Q: The target is a PucR family transcriptional regulator from an Actinomycetales bacterium.

Target sequence: MTFEDLPKNFITLPITTPGLAPDLVDLFFRETDRAADSLLLIPAGEDGIVPRDVGPIVIGGVDWRCPDPERERTLRHLAQLGIPKAIVAFGSERWIAPHVLRRWRDTAATQFTAGGTEVVGVFVANMSEVVDISVGPIPVLRAA

Starting minibinder: MKDDPSKFYIRFYDPDLTSYTFYFDKNPDDEDPFSRLIKFEIDGDAIDLDDPGITVIPIFLGDNPVKLITYKNKDGETRTFLPPDQ

This is the structural model for those sequences.
Amino acid sequence: MTFEDLPKNFITLPITTPGLAPDLVDLFFRETDRAADSLLLIPAGEDGIVPRDVGPIVIGGVDWRCPDPERERTLRHLAQLGIPKAIVAFGSERWIAPHVLRRWRDTAATQFTAGGTEVVGVFVANMSEVVDISVGPIPVLRAA
Amino acid sequence: MKDDPSKFYIRFYDPDLTSYTFYFDKNPDDEDPFSRLIKFEIDGDAIDLDDPGITVIPIFLGDNPVKLITYKNKDGETRTFLPPDQ
Repeated sequence: MTFEDLPKNFITLPITTPGLAPDLVDLFFRETDRAADSLLLIPAGEDGIVPRDVGPIVIGGVDWRCPDPERERTLRHLAQLGIPKAIVAFGSERWIAPHVLRRWRDTAATQFTAGGTEVVGVFVANMSEVVDISVGPIPVLRAA
Repeated sequence: MKDDPSKFYIRFYDPDLTSYTFYFDKNPDDEDPFSRLIKFEIDGDAIDLDDPGITVIPIFLGDNPVKLITYKNKDGETRTFLPPDQ
């Protein structure tokens, strides 16, 4: 499913709407952002609606293998926005090793929970697909 | 893969899908690695950094500087990006 399949009023739908989250990630997470090693945050209020004053945010130039304190600070800064709900996505052109993805997913859960944010979905995106990694083992992502 | 400090950026989206992208010079020798805005785009169109509608206010969250940026358009409407957690 691509962003072209999104309902016309998608911005008024809760991000928890079944099937919506991967399409929102695909819409806001440009291929050039994924190639730049980037992090996507899609915020939502308690009702699951993307707020008018805090829309989706992309941070480019992320070093996935940075030291633990730097990863923690990056995600803490996002968590300090004080949003009730969020989708988080990690974008890369190159393979991100499963243990690295697990660190970022786990740190996101810790920092956002500490900030009062419910992380409702976690995704990884490469040049061709968006993969849900919210729960369970991180799949092996292969270059095409 | 190139180490290019000019590649650090933050993009914000409005509900109408307008995008605001701020590019920063992350110089590893600088005491404030996110200290300088080097490019600002609205939907891919470059905005002059001397535009009087742009205000950058450095703030700190923990050990890292974070920029609070406001932009006032021609109609006098102001948008604030990365508001502090209050």

A: Every structure and outcome here is computed, and none is measured.

Q: What does Asn64→Asp + Asp85→Ser in the binder do to binding?

A: It greatly strengthens predicted binding, so this mutant becomes the reference. Asn64 only grazes target His77, whereas Asp64 hydrogen-bonds to it, packs against it and Arg73, and forms a salt bridge with Arg76. Binder position 85 trades a glancing touch on target Gln80 for a backbone hydrogen bond to His77. An acid plausibly suits this basic helix, though the two replacements' contributions can't be separated.

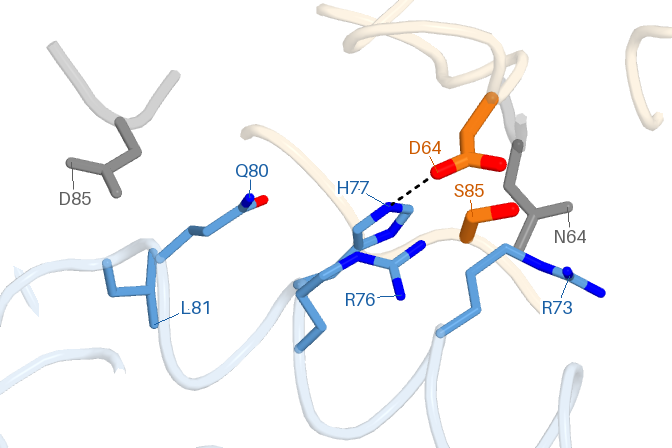
Asn64→Asp + Asp85→Ser near target Arg73, Arg76 and His77, with old side chains gray, new ones orange and target residues blue. Throughout, dashed lines are the polar contacts of just the one model drawn; the text counts only contacts that most of the models share.

Q: Does Lys7→Gly + Val66→Ala sacrifice binding strength?

A: Yes, predicted strength falls, and the reference stays. Binder position 7 skims target Gly61 either way, while Ala66 loses valine's light touch on target His77. Elsewhere, binder Lys2 gains packing on target Asp37, but binder Tyr13 leaves target Phe28. Glycine's flexibility may loosen the binder's first strand.

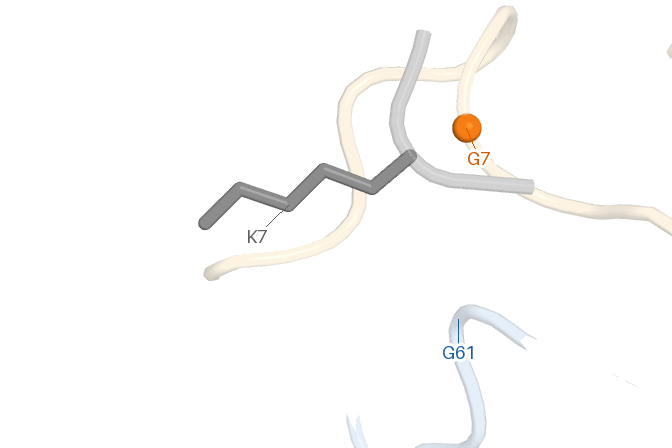
Lys7→Gly beside target Gly61.

Q: So if I introduce Tyr9→Phe + Phe12→Tyr, does binding go down?

A: Yes, it is predicted to drop. Binder Tyr9 hydrogen-bonds to target Asp33 and packs on Ala36 and Gly60. Phenylalanine keeps the backbone bond to Gly60 and still packs nearby, but has no hydroxyl for Asp33. Binder position 12 rests on target Ile57 with either ring, making the missing hydroxyl the likelier cause.

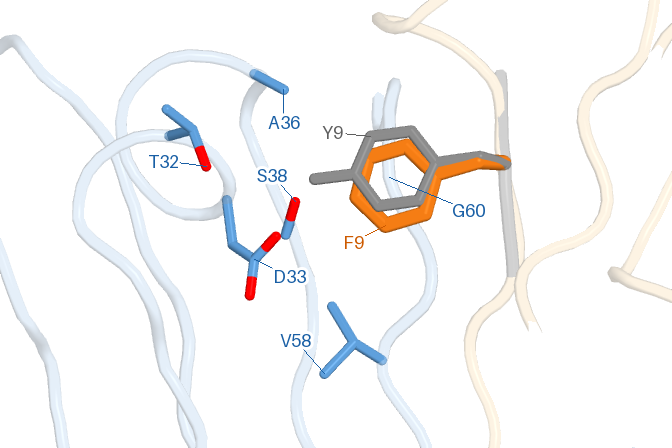
Tyr9→Phe among target Asp33, Ala36, Val58 and Gly60.

Q: Tyr9→Met + Gln86→Asp: keep or toss, binding-wise?

A: Toss; modelled binding is much worse. Met9 packs on target Val58 and Gly60 but gives up the Asp33 hydrogen bond and the Ala36 contact. Binder position 86 makes only faint contacts before and after, and binder Leu61 comes off target His77. A flexible, nonpolar chain seems a poor substitute for tyrosine.

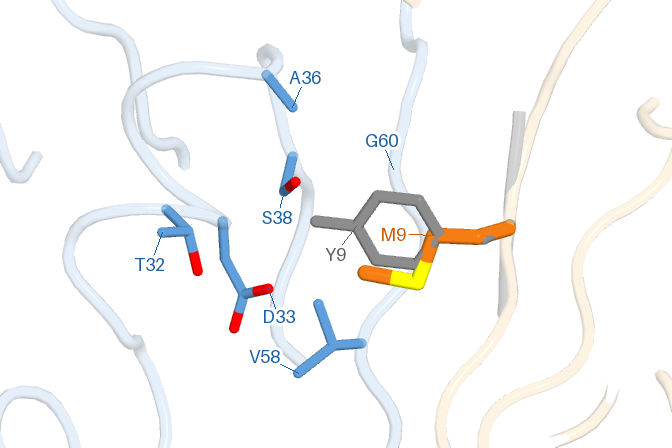
Tyr9→Met near target Asp33, Val58 and Gly60.

Q: Might you tell me whether Tyr13→Phe + Pro33→Asp + Asp64→Asn + Gln86→Asn makes this a weaker binder?

A: Yes, a far weaker one in the prediction, with a shifted pose. Phe13 loses tyrosine's hydrogen bond to target Arg30. Asn64 swaps the Arg76 salt bridge and neighbouring contacts for a hydrogen bond to target Gln80. The binder's new Asp33 sits near target Glu70, a like charge, and Asn86 has no stable partner. Several of these could contribute.

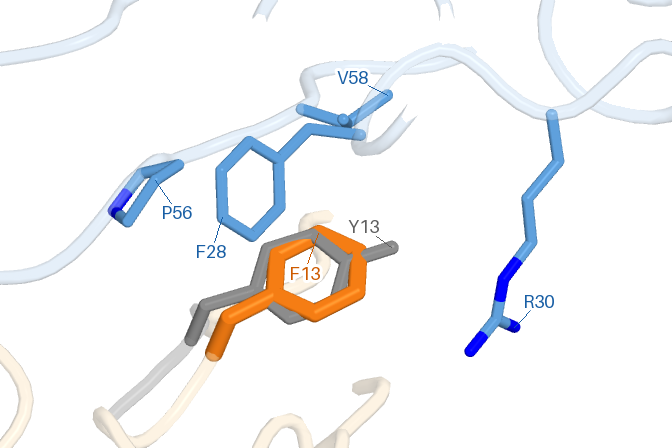
Tyr13→Phe beside target Phe28, Arg30 and Pro56.

Q: What does Met1→Ser + Val56→Ile do to binding?

A: It strengthens predicted binding, and both replacements enter the reference. Met1 has no lasting contact, while Ser1 makes a backbone hydrogen bond with target Gly61. Binder Lys2 gains a bond to the backbone of target Ala35, although it also nears positively charged Arg94. Binder position 56 stays out of contact, so a better-seated N-terminus may explain the gain.

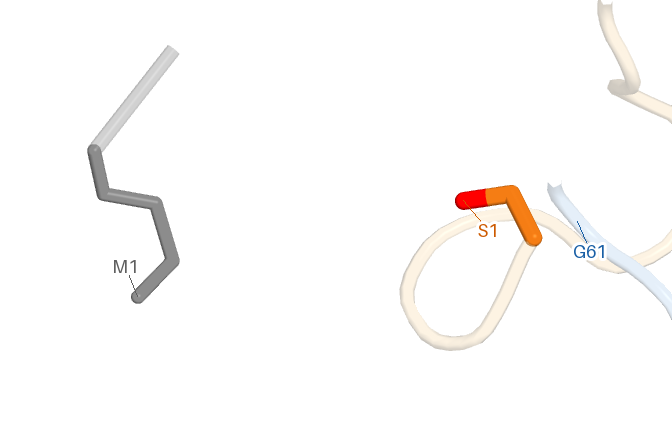
Met1→Ser beside target Gly61, with the old binder laid onto the new pose.

Q: Does Lys2→Arg + Arg11→His sacrifice binding strength?

A: Yes, predicted strength falls sharply, and no reliable binding arrangement emerges. In the reference, binder Arg11 forms a salt bridge with target Asp33, lies against Arg30 despite their like charges, and pairs its backbone with Val58. Shorter, mostly neutral histidine would struggle to keep that bridge, but there are no dependable new contacts to confirm this or to clear Arg2.

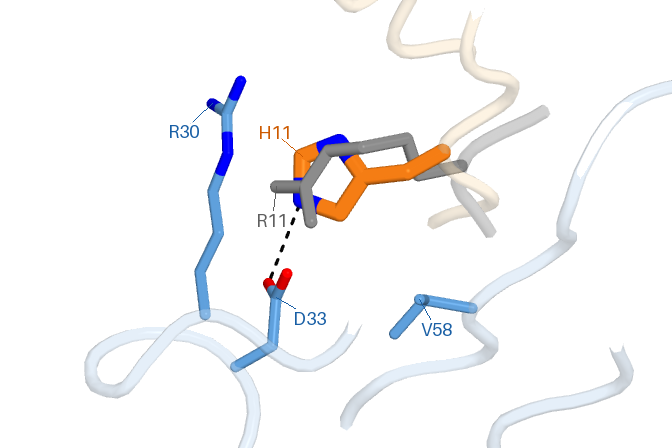
Arg11→His with target Arg30, Asp33 and Val58.

Q: So if I introduce Ser1→Ala + Leu17→Glu, does binding go down?

A: Yes, modelled binding drops and the pose moves. Binder Leu17 packs on target Phe3 and Phe28; glutamate leaves them for a salt bridge with Arg30. Ala1 loses the backbone bond to target Gly61. The new charge pair apparently can't make up for the lost contacts.

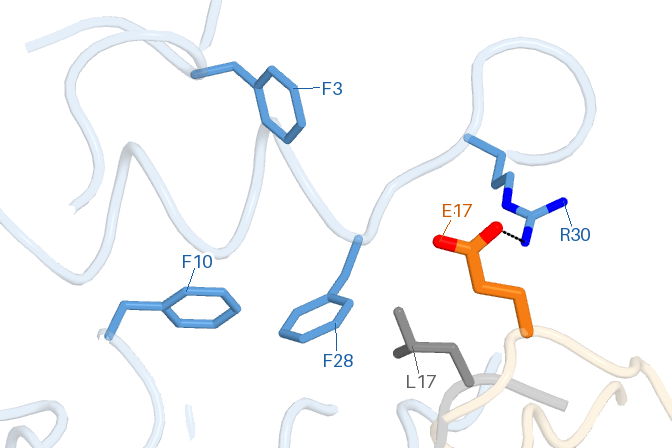
Leu17→Glu near target Phe3, Phe28 and Arg30.

Q: Lys2→Arg + Phe12→Gly: keep or toss, binding-wise?

A: Toss; predicted binding worsens greatly. Arg2 loses lysine's bond to target Ala35 and remains near the like charge of Arg94. Gly12 gives up phenylalanine's packing on target Ile57 and merely brushes Pro56. Glycine probably both uncovers a hydrophobic surface and weakens the binder's strand.

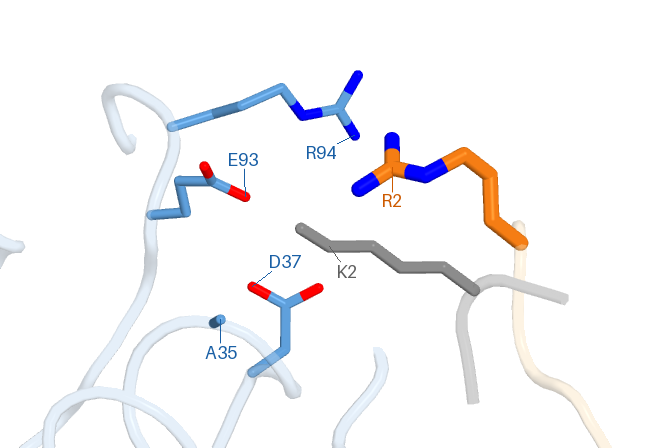
Lys2→Arg near target Ala35, Asp37 and Arg94.

Q: I was wondering whether Tyr9→Met + Leu17→Arg makes this a weaker binder.

A: Yes, much weaker, as computed. Met9 again lacks the hydrogen bond to target Asp33. Arg17 keeps contact with target Phe3, packs on Lys8 and bonds to the backbone of Leu6 and Pro7, but leaves Phe28. Both mutants carrying Met9 fare very poorly, so Arg17's share is uncertain.

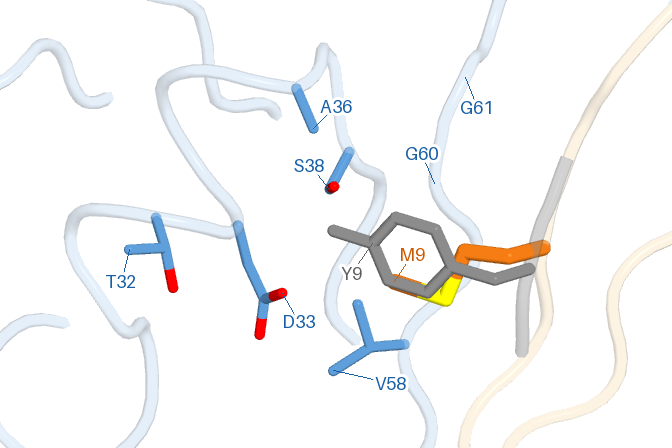
Tyr9→Met among target Asp33, Ala36, Val58 and Gly60.

Q: What does Tyr13→Val + Ser19→Lys do to binding?

A: It weakens predicted binding drastically, leaving no trustworthy pose. Binder Tyr13 packs on target Phe28 and Pro56 and hydrogen-bonds to Arg30, a span valine is probably too short to cover. Binder Ser19 sits at the edge of target Arg30, where lysine could be repelled. Both explanations rest on the reference's contacts alone.

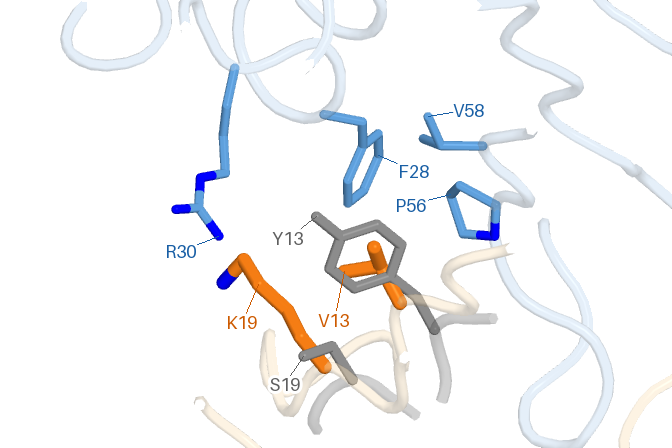
Tyr13→Val + Ser19→Lys near target Phe28, Arg30 and Pro56.

Q: Does Tyr9→Arg + Val66→Asn sacrifice binding strength?

A: Yes, a great deal in the prediction. Arginine might seem a natural partner for target Asp33, yet it forms no salt bridge and retains only the backbone bond to Gly60. Asn66 loses the light touch on target His77. The binder shifts, its Lys7 settling against target Ala36 and Gly61 as its first two residues lose their bonds.

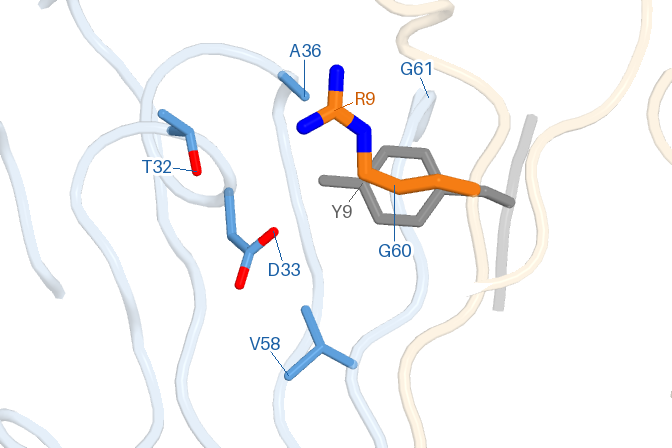
Tyr9→Arg near target Asp33, Ala36 and Gly60.

Q: So if I introduce Phe8→Leu + Tyr13→Phe, does binding go down?

A: Yes, predicted binding drops steeply. Binder position 8 grazes target Gly60 and Gly61 either way. Phe13 still packs on target Pro56 and now on Arg30, but loses the Arg30 hydrogen bond and the Phe28 contact. Bonds from the binder's N-terminus also disappear. That hydrogen bond is missing in both Phe13 mutants, suggesting that the hydroxyl matters.

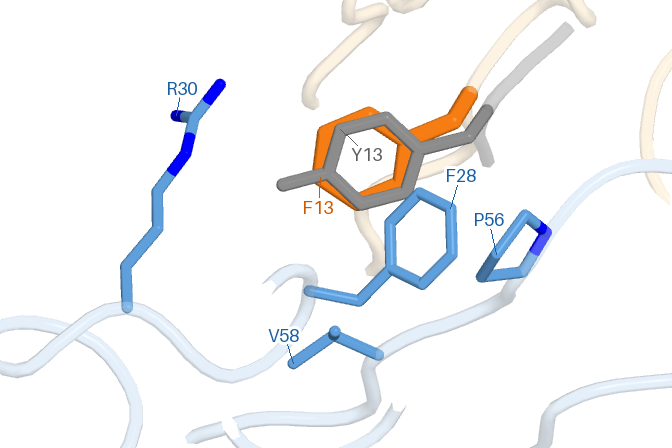
Tyr13→Phe with target Phe28, Arg30 and Pro56.

Q: Tyr13→Asp + Gln86→Glu: keep or toss, binding-wise?

A: Toss; computed binding is far worse. Asp13 forms a salt bridge with target Arg30 and holds on to Pro56, but no longer packs on Phe28. Glu86 loses glutamine's backbone bond to target Arg73. Pairing with Arg30 seems insufficient, so binder position 13 may need the ring as well as a polar tip.

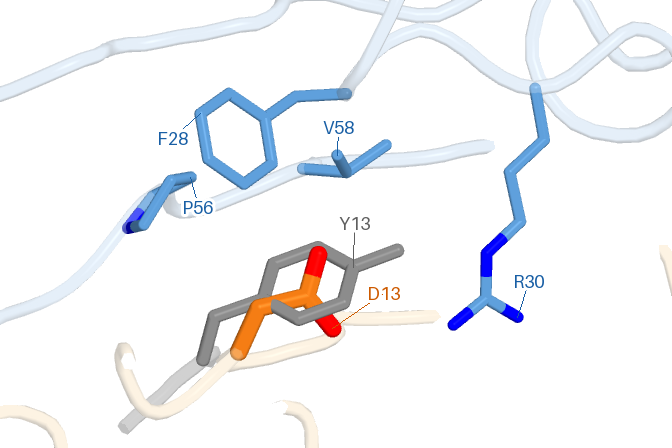
Tyr13→Asp beside target Phe28, Arg30 and Pro56.

Q: Could you tell me whether Lys7→Arg + Arg11→Ser makes this a weaker binder?

A: Yes, it is predicted to be far weaker. Arg7, like lysine, hardly meets the target. Ser11 keeps the backbone bond to target Val58 but loses the Asp33 salt bridge and the packing on Arg30, and the pose shifts. Arg11's contacts appear to outweigh any repulsion from Arg30, which also fits the histidine mutant.

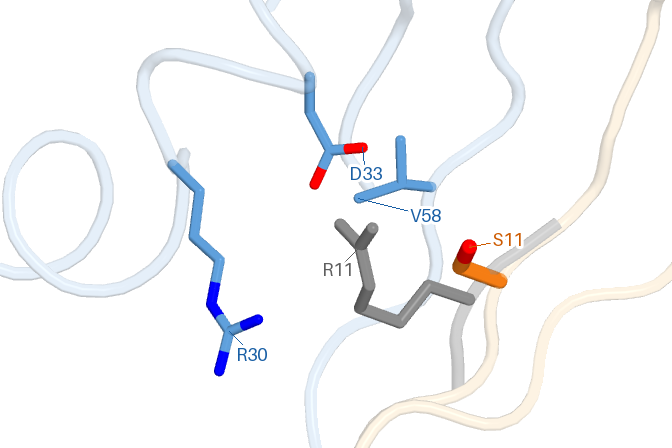
Arg11→Ser near target Arg30, Asp33 and Val58.

Q: What does Lys2→Leu + Leu61→Val + Pro83→Val + Gln86→Leu do to binding?

A: It strengthens predicted binding, and all four join the reference. Leu2 packs on target Ala36 and Gly61, giving up lysine's Ala35 bond but removing the like charge near Arg94. Leu86 trades a backbone bond to target Arg73 for packing on Thr74. Val61 loses leucine's packing on target His77 and Gln80, while Val83 just brushes His77. Binder Val66 now packs on that histidine as binder Asp64 leaves it. Nonpolar packing at both ends plausibly helps, though no replacement is tested alone.

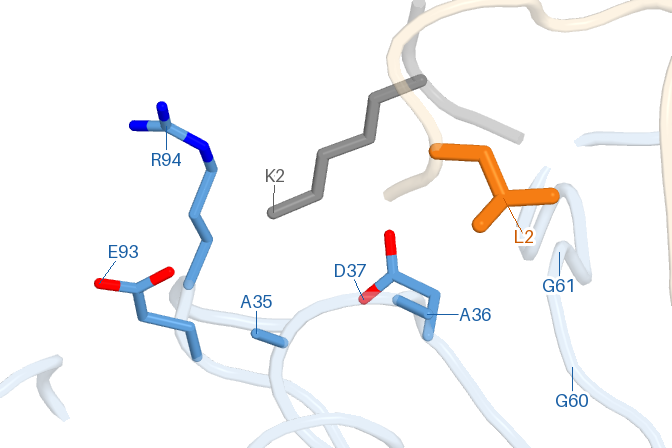
Lys2→Leu near target Ala36, Gly61 and Arg94.

Q: Does Tyr9→Asn + Leu17→Phe sacrifice binding strength?

A: Yes, predicted strength declines, so the reference stands. Asn9 stays on target Gly60 but reaches neither Asp33 nor Ala36. Phe17 keeps target Phe28 and exchanges Phe3 for Phe10. With hydrophobic contact preserved there, the missing Asp33 hydrogen bond, common to every Tyr9 replacement, is the likelier cause.

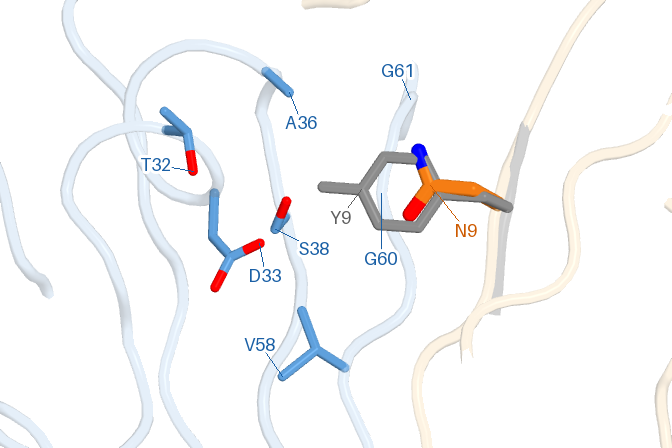
Tyr9→Asn among target Asp33, Ala36 and Gly60.

Q: Which design comes out best overall?

A: The one carrying Met1→Ser + Lys2→Leu + Val56→Ile + Leu61→Val + Asn64→Asp + Pro83→Val + Asp85→Ser + Gln86→Leu. It is predicted to bind far better than the start, with a confidently modelled interface.

Final sequence: SLDDPSKFYIRFYDPDLTSYTFYFDKNPDDEDPFSRLIKFEIDGDAIDLDDPGITIIPIFVGDDPVKLITYKNKDGETRTFLVPSL

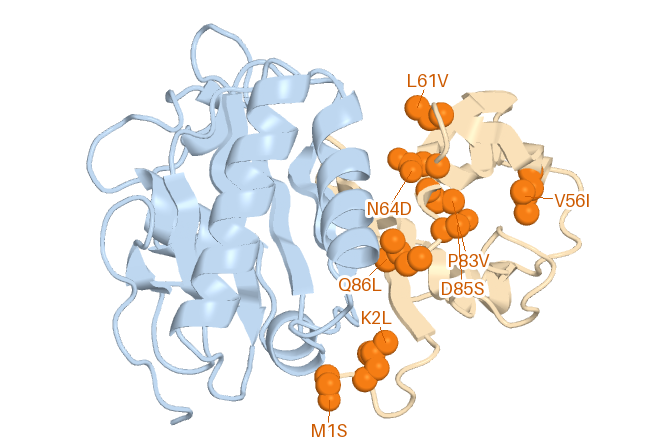
The whole final complex, with the target pale blue, the binder pale orange and side chains that differ from the start as orange spheres.

Q: What does this target want from a binder?

A: The predictions favor a strand that pairs backbone to backbone with the target's Gly55–Gly60 strand through binder positions 9, 11 and 13. Their preferred side chains combine packing with a polar tip: Tyr9 and Arg11 engage target Asp33, and Tyr13 engages Arg30. Between them, hydrophobic Ile10 and Phe12 cover target Ile57, with Ile10 also on Ile59, while binder Leu17 meets target Phe3 and Phe28.

Around that core, they favor an acid at binder position 64 facing target Arg76, a small polar residue at 1, and nonpolar side chains at 2, 66 and 86, against target Ala36, His77 and Thr74 respectively.

They disfavor removing either tyrosine's hydroxyl or ring, shortening Arg11, putting glycine in the binder's first strand, and placing a charge at 17. Because the replacements come in groups, these preferences are inferences, firmest at binder positions 9, 11 and 13, where different mutants agree.